# Shaping a nanobody against GrpB

The target is the GrpB protein of Pseudobutyrivibrio xylanivorans, or possibly one domain of it: MQTHHLYVCPEDSAELKRHLAFRDYLRRHPQDREKYGNVKLEAARKYLDDIDKYIEYKSPVIEEIYASIGITK

The starting binder is a nanobody: QVQLQESGGGLVQAGGSLRLSCAASERTYSFDAMGWFRQGPGKEREFAAAIAINYDKTYYADSVKGRFTISRDNDKNTVYLQMNSLKPDDTAVYYCAAGDLTFGSSGRPSFIDVYWGQGTQVTVSS

This is the structural model for those sequences.
């Protein structure tokens, strides 16, 4: 069943659109989904006790994916 | 595929408490956070609480801080939301979410690559 993607809230709408586009892009691009999965595993291995570093380590790949979609963060 | 099963919703008088639970169906999932979003009548779905599973760090919306507590069990497949001092404004469908924790430009917690539960109704009467 197809679902509608967006009910817009003014203060959150741009971030919500970016996150929905990210999810939809990865569903359509298996190679980039694999790349993202790999960076998550690397980050978890390297930064077991430091969530800030874990998130920071993933950020370049997340930003590359947003750039491929054409959306600035 | 990750399936999320919420329970614990219901009707409660203002000032009361409820405890929501959400169980993830499979241990092979790769998400790093679980949490709760809520959608009140005529409103958009908004963040309520999250926990970063492997780091046990919790995050709360300002509207629920000091009243709601998110926790997880030791096997990391189940999260709970203890809701105290409930107000009529807390009336909403509460959705469990599992995904990868991120922070937008606003600094507000959000999830990417997210799975959603079907939701559980919480109604707080005055």
């Amino acid at each position: 069943m197809q679902t509608h993607h967006l009910y817009v809230c003014p203060e959150d709408s741009a971030e919500l659109k970016r996150h929905l586009a990210f999810r939809d892009y990865l569903r359509r691009h298996p190679q980039d989904r694999e790349k993202y999965g790999n960076v998550k595993l690397e980050a978890a291995r390297k930064y077991l006790d430091d969530i800030d570093k874990y998130i920071e380590y993933k950020s370049p790949v997340i930003e590359e994916i947003y750039a491929s979609i054409g959306i600035t963060k | 595929q990750v399936q999320l099963q919420e329970s614990g919703g219901g009707l409660v008088q203002a000032g009361g408490s409820l405890r929501l639970s959400c169980a993830a169906s499979e241990r092979t999932y790769s998400f790093d956070a679980m949490g709760w979003f809520r959608q009140g009548p005529g409103k958009e779905r908004e963040f309520a609480a999250a926990i970063a599973i492997n780091y046990d760090k919790t995050y709360y919306a300002d509207s629920v801080k000091g009243r709601f507590t998110i926790s997880r069990d030791n096997d990391k497949n189940t999260v709970y939301l203890q809701m105290n001092s409930l107000k009529p404004d807390d009336t909403a469908v509460y959705y469990c979410a599992a995904g990868d924790l991120t922070f937008g430009s606003s600094g507000r917690p959000s999830f990417i690559d997210v799975y959603w539960g079907q939701g559980t109704q919480v109604t707080v009467s005055s």

The site is mostly helical. The target offers hydrophobic side chains (Phe22, Leu26, Ile55, Ile62) among positive charges (Arg18, Arg33, Lys40, Lys58), and the nanobody meets it mainly through its third binding loop, CDR3. Each chain is numbered sequentially, without an antibody scheme, and all mutations are in the binder.

All structures and binding effects here are computed, and none is measured. The starting design serves as the current lead until a variant outperforms it.

## Round 1

What happens with glycine in place of Ser30 in CDR1 and aspartate in place of Ser110 in CDR3?

Result: Predicted affinity is about the same, so the lead stays. Both serines only graze the target. Gly30 makes a backbone hydrogen bond to target Lys40, while Asp110 gains a salt bridge to target Arg18 and a hydrogen bond to His19. The pose shifts, and repulsion from nearby target Glu15 may offset the gains.

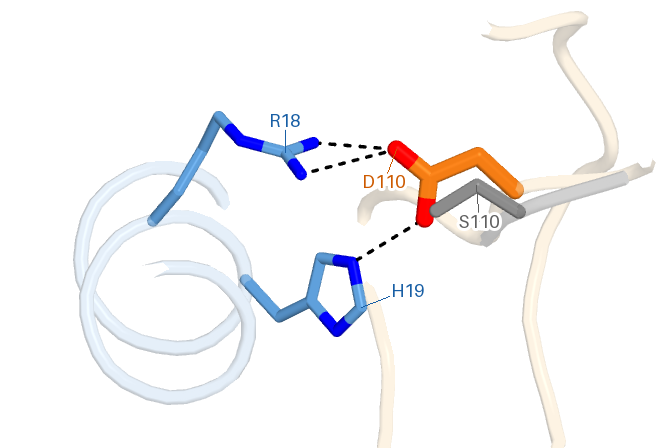
Aspartate (orange) in place of Ser110 (gray, overlaid on the new pose), with target Arg18 and His19 (blue). Dashes in these pictures mark polar contacts in a single prediction; only those that persist from model to model count as bonds in the text.

## Round 2

How does CDR3 fare with serine in place of Gly104 and glutamine in place of Arg108?

Result: The pair is predicted to be harmless, but is not kept. Arg108's salt bridge to target Asp12 disappears and neither new residue makes a lasting contact, suggesting that the bridge is dispensable.

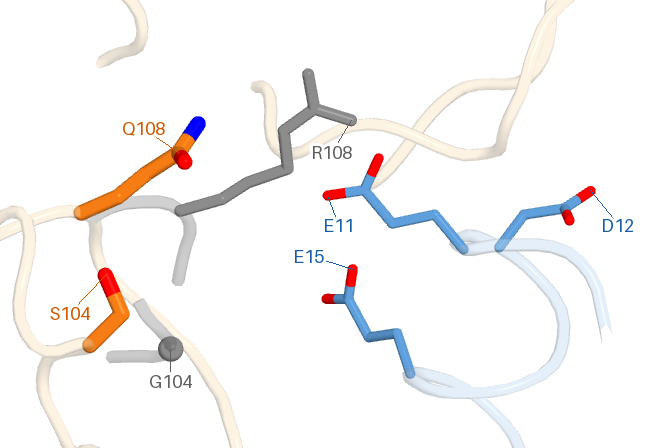
Serine at 104 and glutamine at 108, with target Glu11, Asp12 and Glu15.

## Round 3

What about asparagine in place of Ser105 and valine in place of Arg108?

Result: Predicted binding hardly changes, and the lead stands. Position 105 still bonds to target Glu15 through its backbone, and losing the Asp12 bridge is again tolerated.

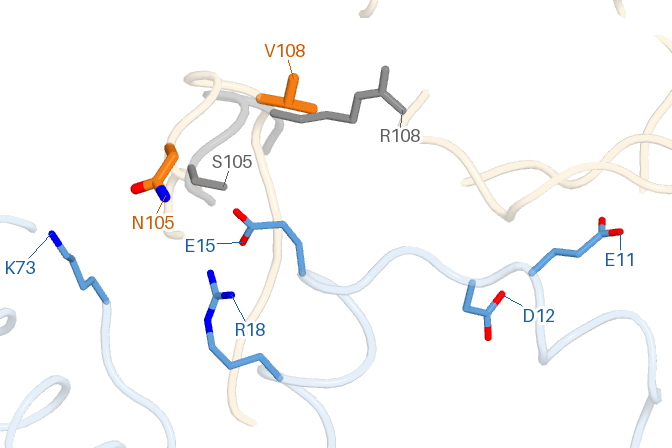
Asparagine at 105 and valine at 108, with target Asp12 and Glu15.

## Round 4

What follows from aspartate in place of Ser110 and valine in place of Ile112?

Result: Predicted affinity increases greatly, making this the current lead. In a shifted pose, Asp110 engages target Arg18 and His19. The smaller Val112 keeps target Phe22 and Ile62, trading His19 and Tyr36 for Tyr66. Round 1 included Asp110 without a gain, so valine or the pairing probably matters.

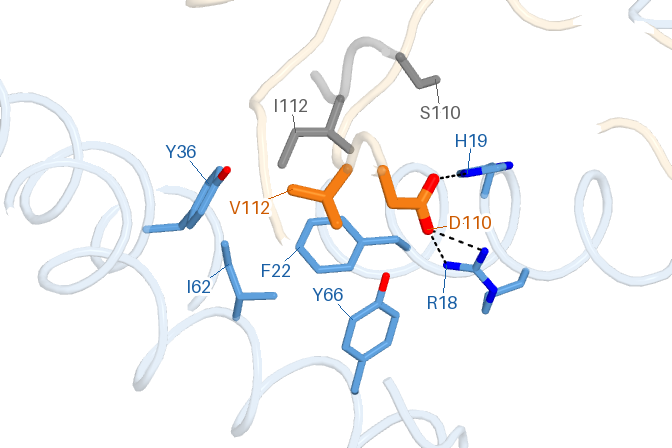
Aspartate at 110 and valine at 112, with target Arg18, His19, Phe22, Ile62 and Tyr66.

## Round 5

How do isoleucine in place of Ser30 and glutamine in place of CDR3's Asp100 compare?

Result: They are predicted to be very harmful and are dropped. In the lead, Ser30's backbone bonds to target Lys40, while Asp100 pairs with that lysine's charge and bonds to target Tyr36. Neutral glutamine cannot form a salt bridge, but the variant has no reliable pose to confirm this explanation.

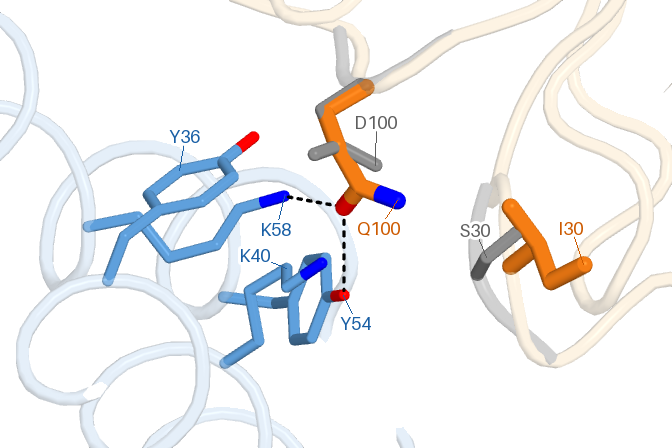
Isoleucine at 30 and glutamine at 100, with target Tyr36 and Lys40.

## Round 6

What if CDR3 carries proline in place of Leu101 and leucine in place of Phe103?

Result: The variant underperforms badly in silico and is discarded. Both original residues rest against target Ile55. Pro101 lies against target Tyr54 instead, and Leu103 only brushes Ile55, so poorer hydrophobic cover is a likely cost. The Asp100 bridge to target Lys40 also goes.

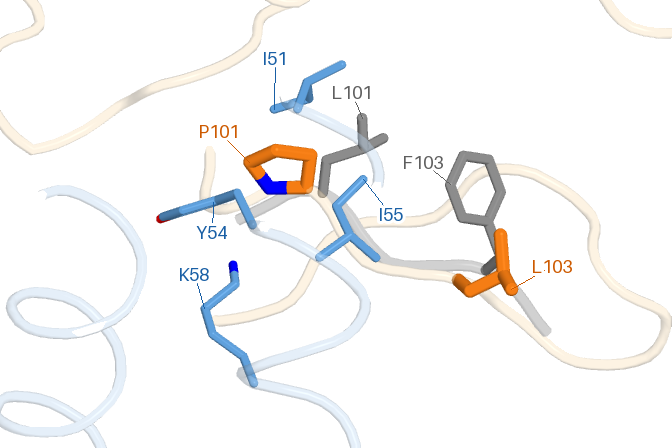
Proline at 101 and leucine at 103, with target Tyr54, Ile55 and Lys58.

## Round 7

What comes of lysine in place of Tyr59 in CDR2 and phenylalanine in place of Tyr115 in CDR3?

Result: Predicted affinity decreases sharply, so the lead holds. Lys59 gains a salt bridge to target Asp52, and Phe115 settles against target Arg23. However, binder Glu44 in the framework loses its bonds to target Ser13 and Ala14, which may outweigh the local gains.

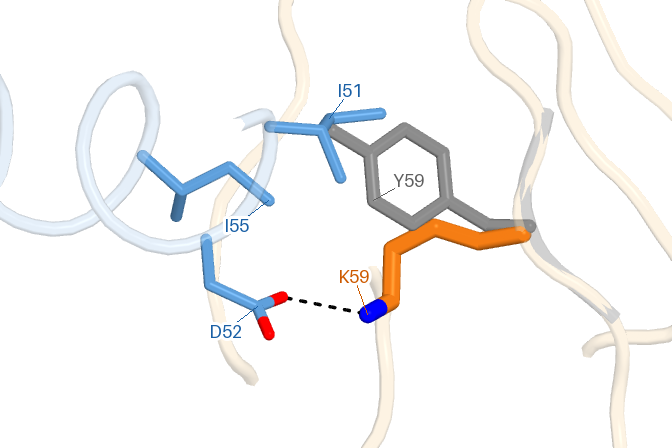
Lysine in place of Tyr59, old binder overlaid on the new pose, with target Ile51, Asp52 and Ile55.

## Round 8

And arginine in place of Asp113, again with phenylalanine in place of Tyr115?

Result: This is predicted to impair binding and is set aside. Reversing the charge removes a salt bridge to target Arg33 and puts arginine near target Lys40, where repulsion is plausible. Position 115 remains at the fringe.

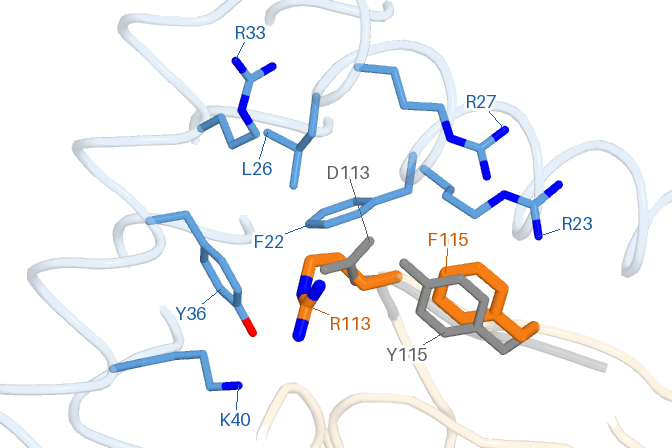
Arginine at 113 and phenylalanine at 115, with target Arg23, Arg33 and Lys40.

## Round 9

What do phenylalanine in place of Leu101, serine in place of Gly104 and isoleucine in place of Val112 do?

Result: The trio is predicted to be very harmful, and the lead remains. Positions 101 and 104 keep their contacts, but Ile112 loses target Tyr66, and binder Asp110 and Trp116 no longer press against target His19. This points toward position 112 without isolating it.

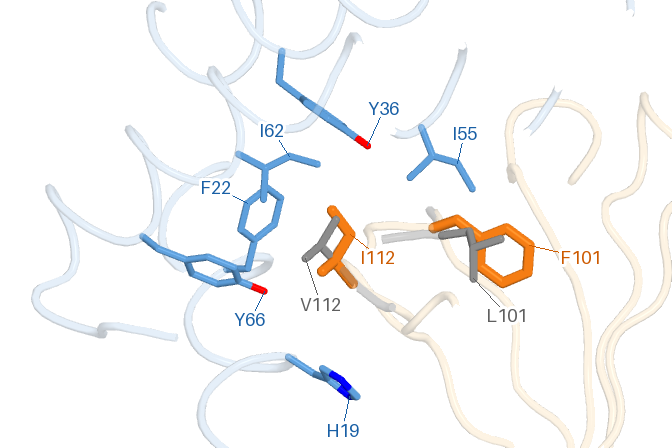
Phenylalanine at 101 and isoleucine at 112, with target His19, Phe22, Ile55 and Tyr66.

## Round 10

What happens with arginine in place of Asn54 in CDR2, plus aspartate in place of Gly104 and valine in place of Pro109 in CDR3?

Result: The set is predicted to improve binding, and all three enter the current lead. Arg54 reaches target Tyr54 with a hydrogen bond that the shorter asparagine lacks. Asp104 and Val109 have no stable target partner, though they could influence loop shape.

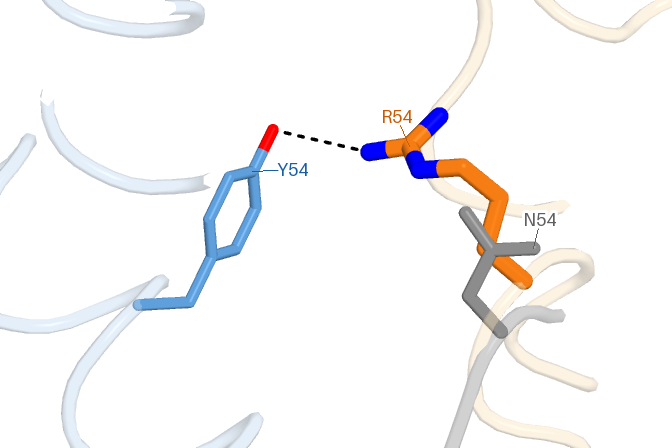
Arginine in place of Asn54, with target Tyr54.

## Round 11

How about histidine in place of Tyr59 and glutamate in place of Asp110?

Result: Predicted affinity decreases steeply, and neither is kept. The longer glutamate retains the bridge to target Arg18 but loses the His19 hydrogen bond. The pose shifts, taking position 59 from the edge of target Ile51 to His5 and Leu6. Preserving charge may not preserve fit.

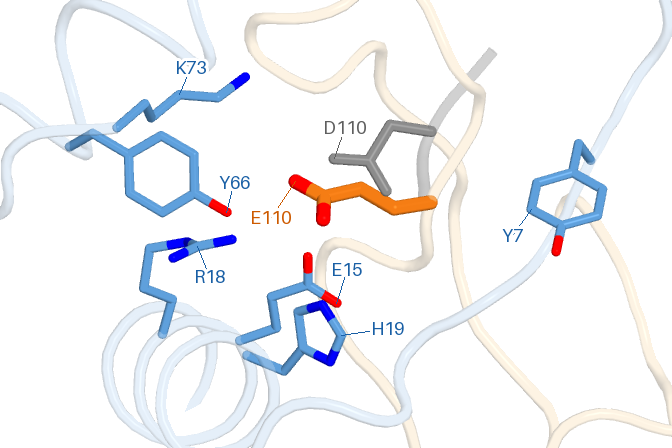
Glutamate in place of Asp110, with target Glu15, Arg18 and His19.

## Round 12

What is the effect of leucine in place of CDR1's Phe31 and tyrosine in place of Phe103?

Result: The variant outperforms the current lead in silico and replaces it. Tyrosine keeps a ring against target Asp52 and Ile55 and adds a hydrogen bond to Asp52, a plausible benefit of its hydroxyl. Position 31 has no lasting contact either way, though it may contribute indirectly.

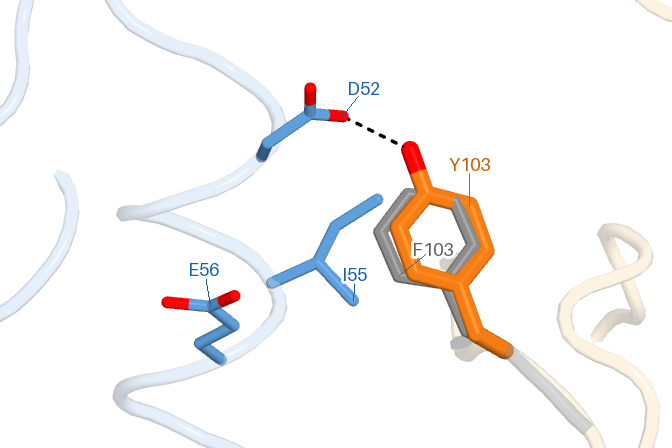
Tyrosine in place of Phe103, with target Asp52, Ile55 and Glu56.

## Round 13

What about asparagine in place of Tyr103 and threonine in place of Ser105?

Result: The mutations are predicted to impair binding severely and are dropped. Both new residues touch target Lys73, but position 103 loses target Asp52 and Ile55. As in round 6, the aromatic ring appears hard to replace.

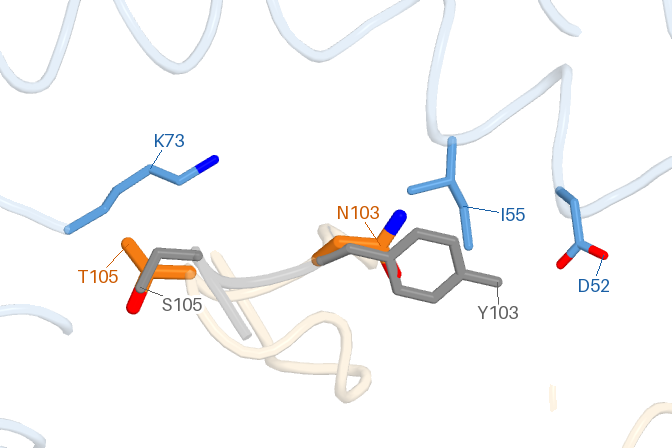
Asparagine at 103 and threonine at 105, with target Asp52, Ile55 and Lys73.

## Round 14

What if serine returns in place of Asp110, and isoleucine in place of Val112?

Result: Predicted affinity decreases, so the lead stays. The pose shifts, position 110 gives up its bonds to target Arg18 and His19, and position 112 loses target Tyr66. This supports the pairing from round 4.

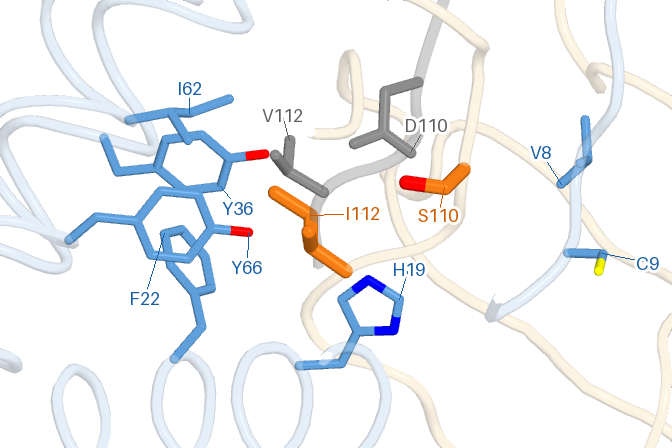
Serine at 110 and isoleucine at 112, with target His19, Phe22, Ile62 and Tyr66.

## Round 15

How do alanine in place of Ser30 and threonine in place of Asp110 fare?

Result: They underperform in silico and are left behind. Ala30 preserves the backbone bond to target Lys40. Thr110 exchanges target Arg18 and His19 for a hydrogen bond to Glu15, which seems the likelier cost.

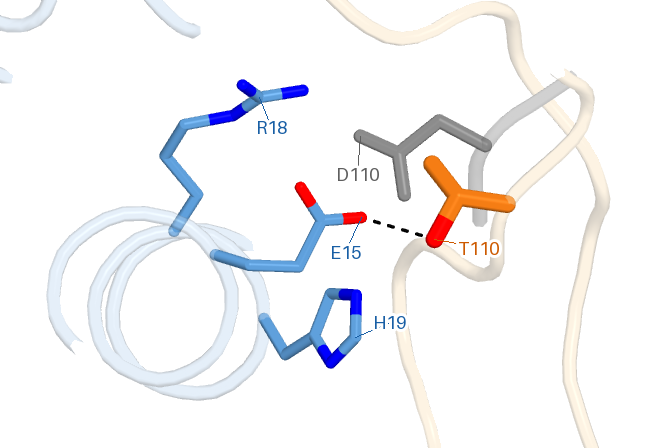
Threonine in place of Asp110, with target Glu15, Arg18 and His19.

## Round 16

What follows from serine in place of Asp100 and tryptophan in place of Asp113?

Result: The pair is predicted to be very harmful and is rejected. It removes the acidic partners of target Lys40 and Arg33, a plausible cause, although no trustworthy pose shows what the replacements do.

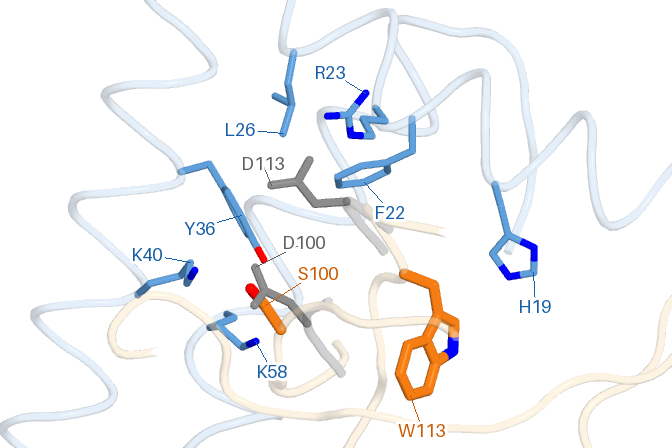
Serine at 100 and tryptophan at 113, overlaid on the earlier pose, with target Phe22, Tyr36 and Lys40.

## Round 17

What happens with phenylalanine back in place of Leu31 and asparagine in place of Arg54?

Result: The reversal is predicted to impair binding, and the lead holds. Position 31 still has no steady partner, while the hydrogen bond to target Tyr54 vanishes, suggesting that Arg54 contributes.

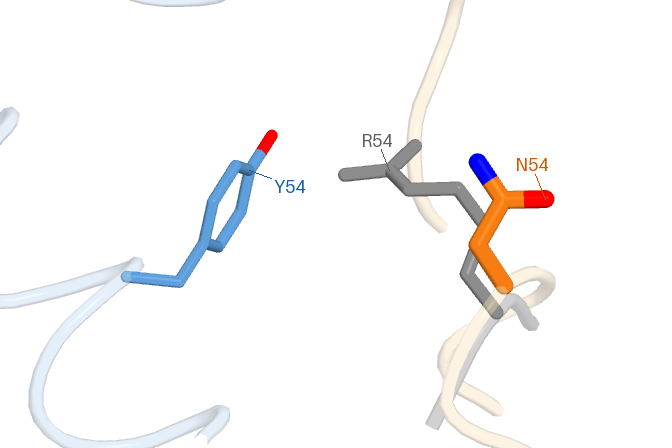
Asparagine in place of Arg54, with target Tyr54.

## Round 18

What do isoleucine in place of Phe111 and asparagine in place of Asp113 do in CDR3?

Result: Predicted affinity decreases greatly, and neither is adopted. Position 111 keeps its backbone bond to target His19. Asn113, similar in size to aspartate but neutral, loses target Arg33 and Leu26. Together with rounds 8 and 16, this suggests that negative charge matters here.

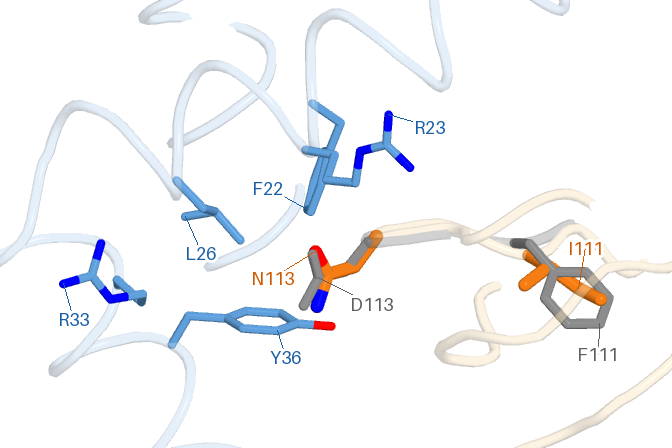
Isoleucine at 111 and asparagine at 113, with target Phe22, Leu26 and Arg33.

## What this target wants

The best design combines the mutations of rounds 4, 10 and 12 and far outperforms the start in silico: QVQLQESGGGLVQAGGSLRLSCAASERTYSLDAMGWFRQGPGKEREFAAAIAIRYDKTYYADSVKGRFTISRDNDKNTVYLQMNSLKPDDTAVYYCAAGDLTYDSSGRVDFVDVYWGQGTQVTVSS

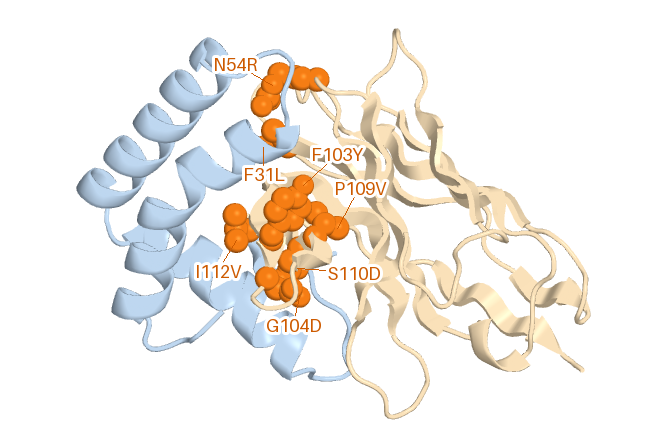
The final complex, with the target pale blue, the binder pale orange and side chains that differ from the start as orange spheres.

The predictions favor CDR3 aspartates at 100, 110 and 113, facing target Lys40, Arg18 and Arg33 respectively. They also favor a compact valine at 112 against target Phe22, Ile62 and Tyr66, and leucine at 101 with an aromatic ring at 103, preferably tyrosine, over target Ile55. Binder Arg54 joins the unmutated Asp32 and Tyr55 around target Tyr54, while framework Glu44 holds target Ser13 and Ala14.

Because mutations come in groups, these individual preferences are inferences. The predictions argue against neutralizing or reversing those CDR3 aspartates, lengthening the side chain at 110 or 112, removing the ring at 103, or gaining a local contact at the expense of the framework's bonds.